Target: a phage protein.

Target sequence: MNKRIKKKWSRIERLENKVAQLTAENILLTDALRNHADNIRDLDDIVKRNAQATNSRFDKLEKQVANGNTKKPFWKR

Starting binder sequence: SIEDLSDDEQLQEKRIAFNRLISAAQGLIKILKSDLAALEASAGYPGETYDNLKSRILKTIKENEEAIAELKDVMQ

Backbone model:
Amino acid sequence: MNKRIKKKWSRIERLENKVAQLTAENILLTDALRNHADNIRDLDDIVKRNAQATNSRFDKLEKQVANGNTKKPFWKR
Amino acid sequence: SIEDLSDDEQLQEKRIAFNRLISAAQGLIKILKSDLAALEASAGYPGETYDNLKSRILKTIKENEEAIAELKDVMQ
Repeated sequence: MNKRIKKKWSRIERLENKVAQLTAENILLTDALRNHADNIRDLDDIVKRNAQATNSRFDKLEKQVANGNTKKPFWKR
Repeated sequence: SIEDLSDDEQLQEKRIAFNRLISAAQGLIKILKSDLAALEASAGYPGETYDNLKSRILKTIKENEEAIAELKDVMQ
């Protein structure tokens, strides 16, 4: 095998290794994207639960204010 | 084996291998562009994880493009 062909084989080997590296990185990126999407979904669920709890507190407060218009404080029952 | 092949047959084997590598890299670029579009669609929560993923995807696309250019150069 002459020197010119030998140099081309060395470049081919490096390029084959590089494509294998890039294939492995793509698998890692796909998995990382899945984990990121799961984290966004979990955060969305937390925000929705906190909004529901906040709305429940506002509903209770509105009822307390309406009852206060009859001049009965909360503690007098 | 490749040792038993003439110079013309060795060149043809290399050309087939190069076309396979180019096709693989092109396929990875398509997948990575789809991944980037999905990431950008989920960008309601920007931050270190989003920036890291975007940077890695863009870097990997660029490295695939460079590998394709090098493969085409070797084929000349």

Every binding outcome here was computed from a predicted structure of the interface; nothing was measured.

Trial 1 changed binder serine 42 to threonine. The serine, on the first helix, had no stable contact with the target. The variant ranked better than the starting design and became the current lead. Thr42 hydrogen-bonded to target His36 and packed against His36 and Ile40, probably because threonine keeps a hydroxyl while adding a methyl group for packing. Elsewhere, binder Asp35 gained a hydrogen bond to target Thr30, and binder Glu63 a salt bridge with target Lys18.

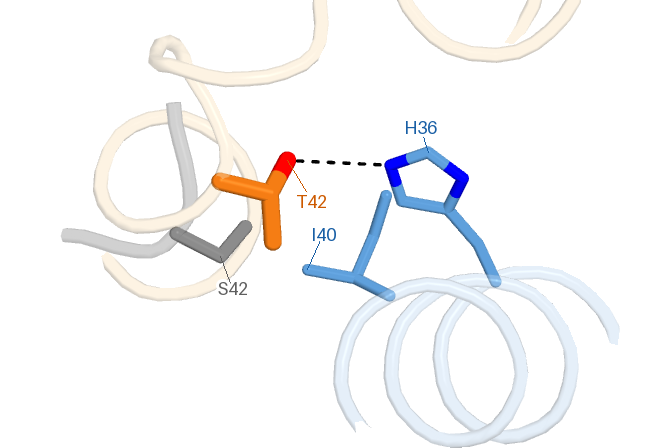
Binder serine 42 (old side chain, gray) to threonine (new, orange), with target His36 and Ile40 (blue). Each close-up shows one of several predicted models, with close polar atoms joined by dashes; only those that persist from model to model count as bonds in the text.

Trial 2 changed leucine 21 to histidine on the binder's first helix, where the leucine lay against target Glu16 and Val19. Predicted affinity was essentially unchanged, and the current lead was kept. His21 retained only the Val19 contact. Binder Val74 gained packing on target Leu15, while other contacts, including the salt bridge to target Lys18, disappeared. The contacts did not explain why these losses cost so little.

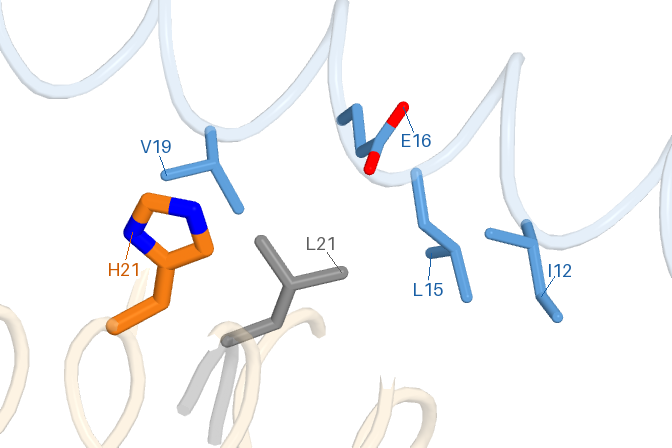
Leucine 21 to histidine, with target Ile12, Leu15, Glu16 and Val19.

Trial 3 took alanine 38 to serine, at a first-helix position that only grazed target Leu33. Predicted affinity fell, so alanine stayed. Ser38 made no lasting contact, and nearby binder Asp35 exchanged its contacts with target Thr30 and Leu33 for a salt bridge with Arg34. A hydroxyl may have been a poor match for this hydrophobic edge.

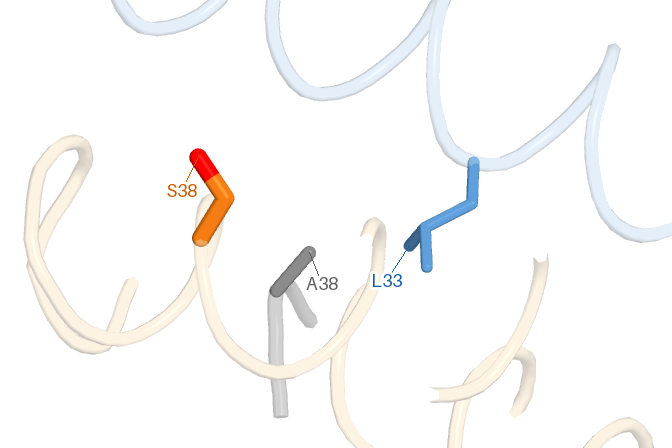
Alanine 38 to serine, beside target Leu33.

In trial 4 the replacement was leucine 39 to valine, also on the first helix. The leucine rested on target Leu33. This variant ranked worse and was dropped. Val39 touched target Leu33 and Ala37, but the binder shifted and its Thr42 lost both the hydrogen bond and the packing with target His36. The shorter, beta-branched side chain probably seated the helix less favorably.

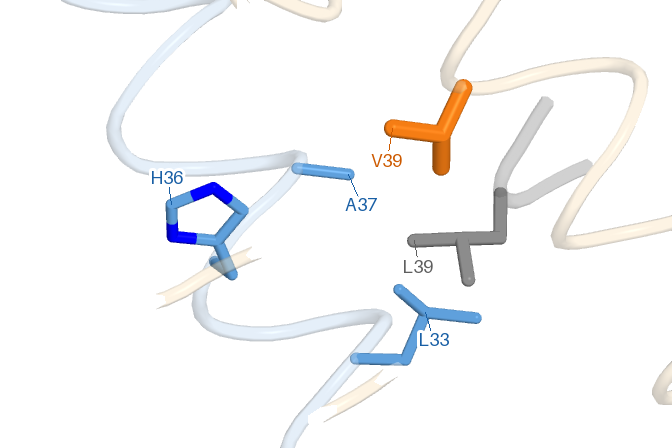
Leucine 39 to valine, with target Leu33, His36 and Ala37.

Trial 5 changed valine 74 to glutamine near the end of the binder's second helix, where the valine packed against target Lys8, Arg11 and Ile12. The replacement was expected to reduce affinity and was not kept. Gln74 hydrogen-bonded to target Arg11 but gave up the packing, and binder Asp73 lost its salt bridge to that arginine. An exposed hydrogen bond apparently could not make up for these losses.

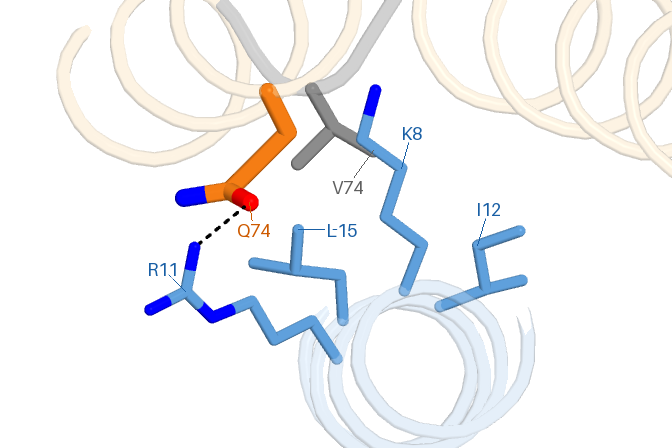
Valine 74 to glutamine, with target Lys8, Arg11, Ile12 and Leu15.

Trial 6 changed isoleucine 31 to valine on the first helix. The isoleucine made only faint contact with target Asn26. Predicted affinity rose, and Val31 joined Thr42 in the current lead. The valine brushed target Asn26 and Thr30. A smaller side chain may have fitted this edge more easily, though such light contacts did not clearly account for the gain.

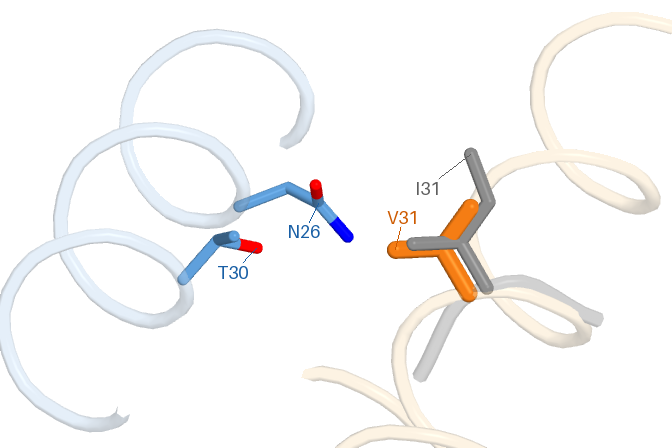
Isoleucine 31 to valine, near target Asn26 and Thr30.

Trial 7 took aspartate 35 to tyrosine, one turn further along. The aspartate hydrogen-bonded to target Thr30 and lay against Leu33. Predicted affinity was much lower, and aspartate was retained. Tyr35 kept both partners, but binder Leu28 lost a backbone hydrogen bond with target Asn26, and binder Thr42 no longer packed against target His36. The bulky ring may have disturbed the fit on either side.

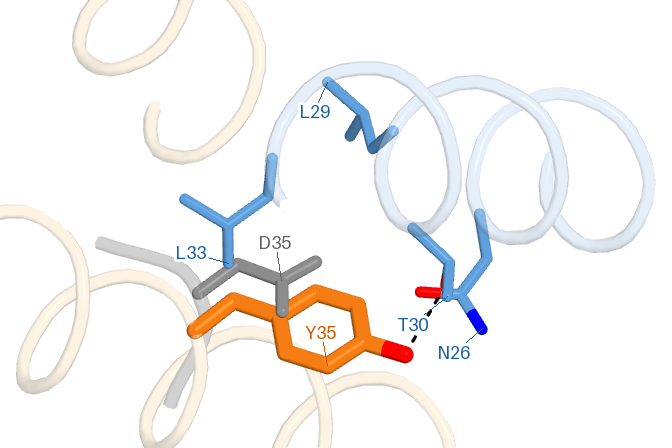
Aspartate 35 to tyrosine, with target Asn26, Leu29, Thr30 and Leu33.

Trial 8 changed binder leucine 28 to glutamine. From the middle of the first helix, the leucine packed against target Leu22, Thr23 and Asn26, with a backbone hydrogen bond to Asn26. The variant ranked far worse and was discarded. The complex could not be modelled with confidence, so no new contacts could be assigned. A likely cause was the cost of placing a polar amide in a central hydrophobic contact.

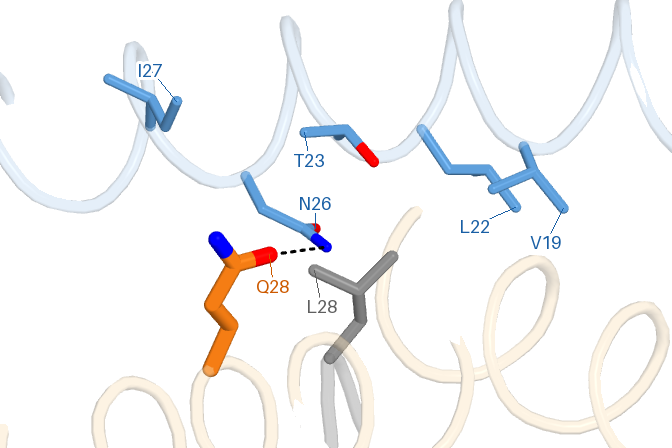
Leucine 28 to glutamine, with target Val19, Leu22, Thr23, Asn26 and Ile27.

Trial 9 changed the same binder residue, leucine 28 to valine, again starting from its contacts with target Leu22, Thr23 and Asn26. The ranking was about level, and leucine stayed. Val28 still touched Thr23 and Asn26 but no longer reached Leu22. Binder Tyr45 gained packing with target Asp44, while binder Glu63 lost packing with target Lys18. Set beside glutamine, this suggested that aliphatic character mattered more here than leucine's full length.

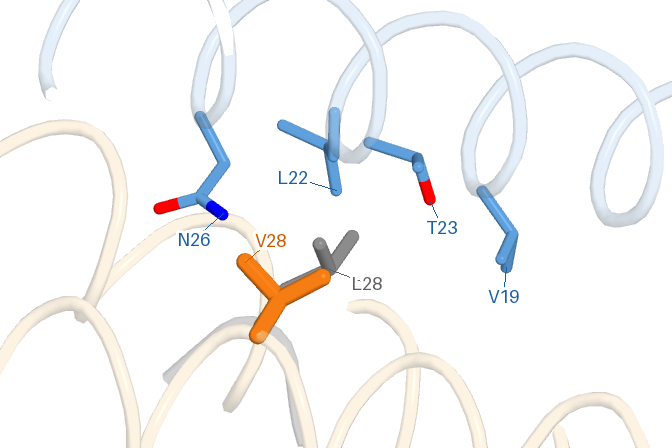
Leucine 28 to valine, with target Val19, Leu22, Thr23 and Asn26.

Trial 10 changed lysine 14 to arginine early in the first helix, where the lysine leaned on target Trp9 and Ile12. Predicted affinity held steady, and the current lead stood. Arg14 lost that packing and sat close to the like-charged target Lys8. The salt bridge from binder Arg56 to target Glu25 also disappeared, while binder Tyr45 reached target Asp44 and binder Gln76 gained a backbone hydrogen bond with target Lys8. Gains and losses may have cancelled.

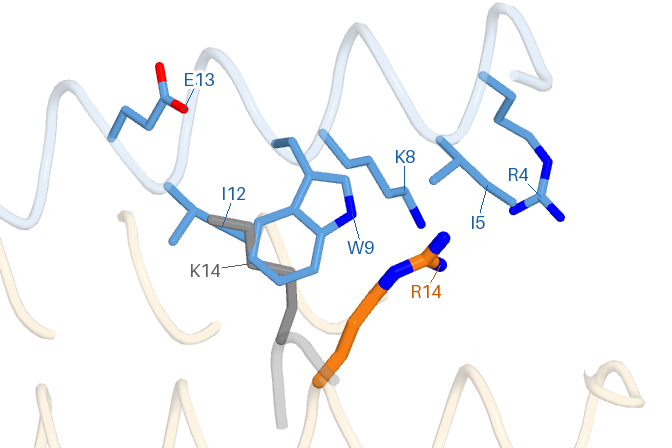
Lysine 14 to arginine, with target Arg4, Ile5, Lys8, Trp9, Ile12 and Glu13.

Trial 11 combined three binder replacements: glutamate 3 to leucine, threonine 42 to serine and arginine 56 to tyrosine. Glu3, in a loop, had no persistent partner, and Thr42 engaged target His36 and Ile40. Arg56, on the second helix, formed a salt bridge with target Glu25 and packed against Leu29. Predicted affinity fell sharply, and none was carried forward. No reliable binding arrangement emerged. Removing the salt bridge and the threonine methyl could both have contributed, but the effects could not be separated.

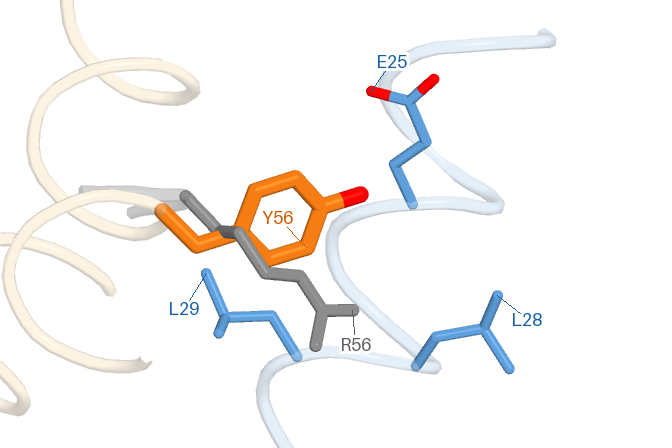
Arginine 56 to tyrosine, with the target's Glu25, Leu28 and Leu29.

Trial 12 took phenylalanine 18 to alanine on the first helix. In the current lead, the ring had no consistent target contact. The replacement was expected to enhance affinity and was carried forward. Ala18 lightly touched target Ile12, binder Tyr45 packed against target Asp44, and binder Gln76 made a backbone hydrogen bond with target Lys8. Removing an idle, bulky ring may have let the helices settle together, although those two distant contacts had also appeared in trial 10 without a net gain.

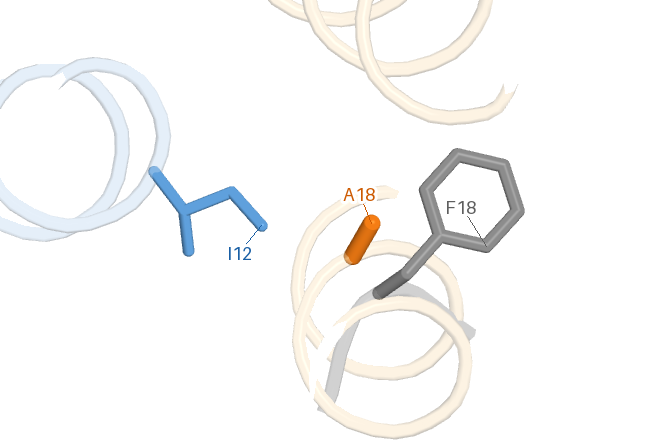
Phenylalanine 18 to alanine, beside target Ile12.

Trial 13 changed binder leucine 28 to phenylalanine and, on the second helix, isoleucine 57 to leucine and glutamate 70 to isoleucine. Leu28 contacted target Leu22, Thr23 and Asn26, and Ile57 touched target Leu29. Glu70 paired with target Arg14 and lay against Leu15. The combination ranked far worse and was set aside. Phe28 kept only target Thr23, Leu57 still met target Leu29, and Ile70 held target Leu15 without the salt bridge. An oversized ring and the missing charge pair were plausible causes, neither tested alone.

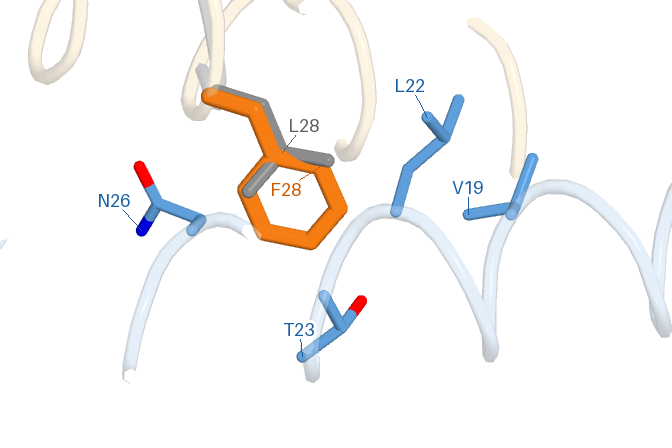
Leucine 28 to phenylalanine, with target Val19, Leu22, Thr23 and Asn26.

Trial 14 combined isoleucine 2 to aspartate, aspartate 35 to asparagine and asparagine 64 to alanine. Ile2, in the binder's opening loop, touched target Met1 and Trp9. Asp35 engaged target Thr30 and Leu33, and Asn64, on the second helix, packed against target Leu22. Predicted affinity was about the same, so the current lead remained. Asp2 had no steady partner, Asn35 preserved the aspartate's contacts, and Ala64 only skimmed Leu22. Binder Val31 now packed against target Asn26. The replacements may each have been neutral or may have offset one another.

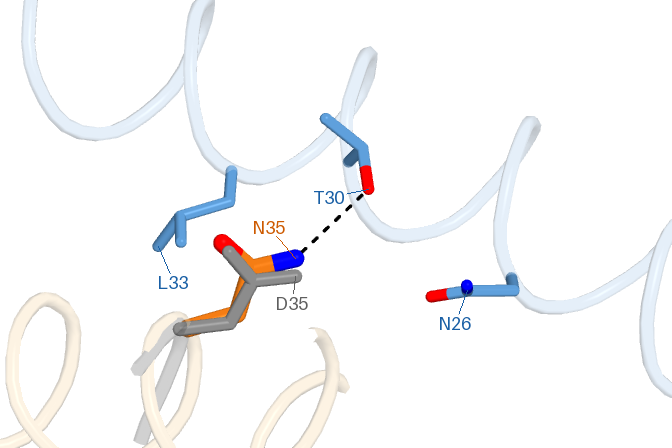
Aspartate 35 to asparagine, with target Asn26, Thr30 and Leu33.

Trial 15 changed leucine 39 to phenylalanine, at the first-helix contact with target Leu33. Predicted affinity was lower, and leucine was kept. Phe39 reached target Leu33, Arg34 and Ala37, but the binder moved. Its Lys14 gained a salt bridge with target Glu16, while its Leu28 lost target Leu22 and the backbone hydrogen bond with Asn26. Since valine had also displaced the binder, this position seemed to need leucine's particular size and shape.

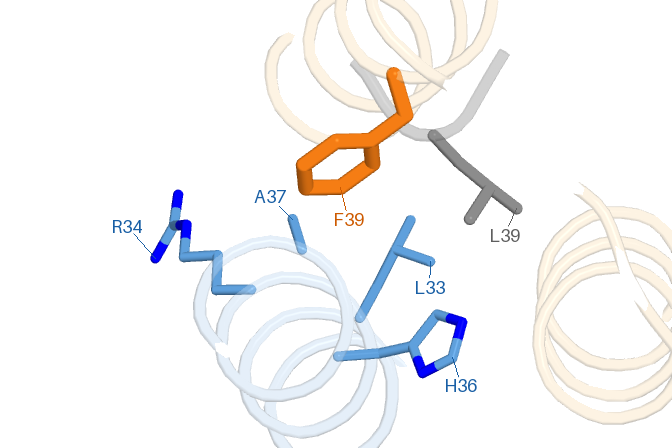
Leucine 39 to phenylalanine, with target Leu33, Arg34, His36 and Ala37.

Trial 16 combined lysine 14 to isoleucine, aspartate 35 to asparagine and asparagine 64 to alanine. Binder Lys14 packed against target Lys8, Trp9 and Ile12, with its charge close to that of Lys8. Asp35 contacted target Thr30 and Leu33, and Asn64 touched target Leu22. Predicted affinity was higher, and all three entered the current lead. Ile14 kept the lysine's packing without its charge, while Asn35 and Ala64 behaved as in trial 14. Relief of repulsion was a plausible reason. However, Ile14 was never tested alone, and Asp2 could have masked a benefit from the shared pair in trial 14.

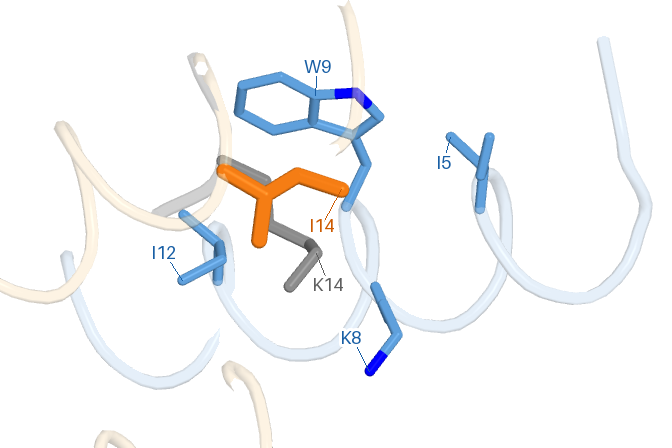
Lysine 14 to isoleucine, with target Ile5, Lys8, Trp9 and Ile12.

Trial 17 changed leucine 32 to methionine on the first helix, where the leucine rested against target Asn26. The variant ranked about equally with the current lead and was not adopted. Met32 kept Asn26 and also reached target Leu29. The cost of ordering a more flexible side chain may have balanced the added contact.

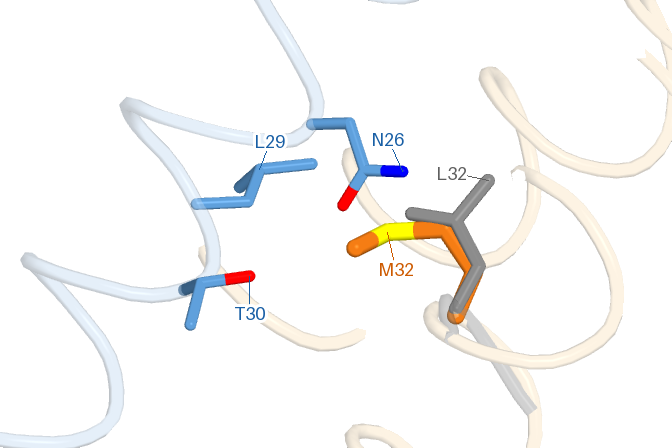
Leucine 32 to methionine, with target Asn26, Leu29 and Thr30.

The best design overall came from trial 16. It carried Ile14, Ala18, Val31, Asn35, Thr42 and Ala64, ranked far better than the start, and had a confidently predicted interface.

Final binder sequence: SIEDLSDDEQLQEIRIAANRLISAAQGLIKVLKSNLAALEATAGYPGETYDNLKSRILKTIKEAEEAIAELKDVMQ

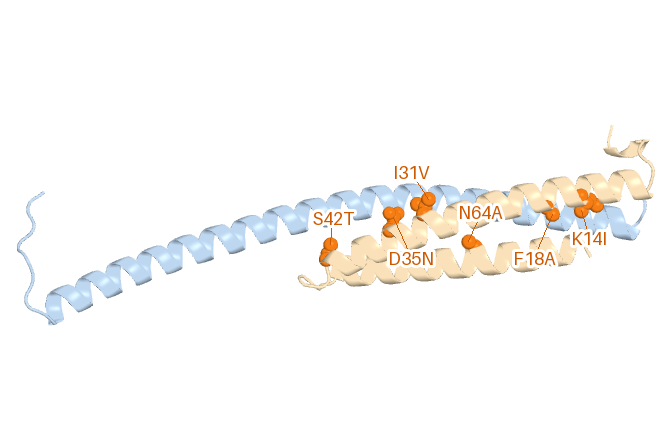
The final complex, with the target pale blue, the binder pale orange and side chains that differ from the start as orange spheres.

The predictions favored a binder that laid medium-sized aliphatic side chains along the target helix. Binder Ile14 and Val74 covered the patch around target Lys8 and Ile12, binder Leu28 met target Leu22, Thr23 and Asn26, and binder Leu39 sat on target Leu33. Compact polar residues supplied hydrogen bonds: aspartate or asparagine at 35 for target Thr30, and threonine at 42 for target His36. On the binder's second helix, Arg56, Glu63, Glu70 and Asp73 paired with target Glu25, Lys18, Arg14 and Arg11 respectively, though none of these was replaced alone.

Smaller side chains were preferred at binder positions 18 and 31, while histidine at 21, valine at 28 and methionine at 32 were tolerated without gain. The predictions argued against glutamine at 28 or 74, serine at 38, aromatic rings at 35 or 39, and shortening Leu39 to valine.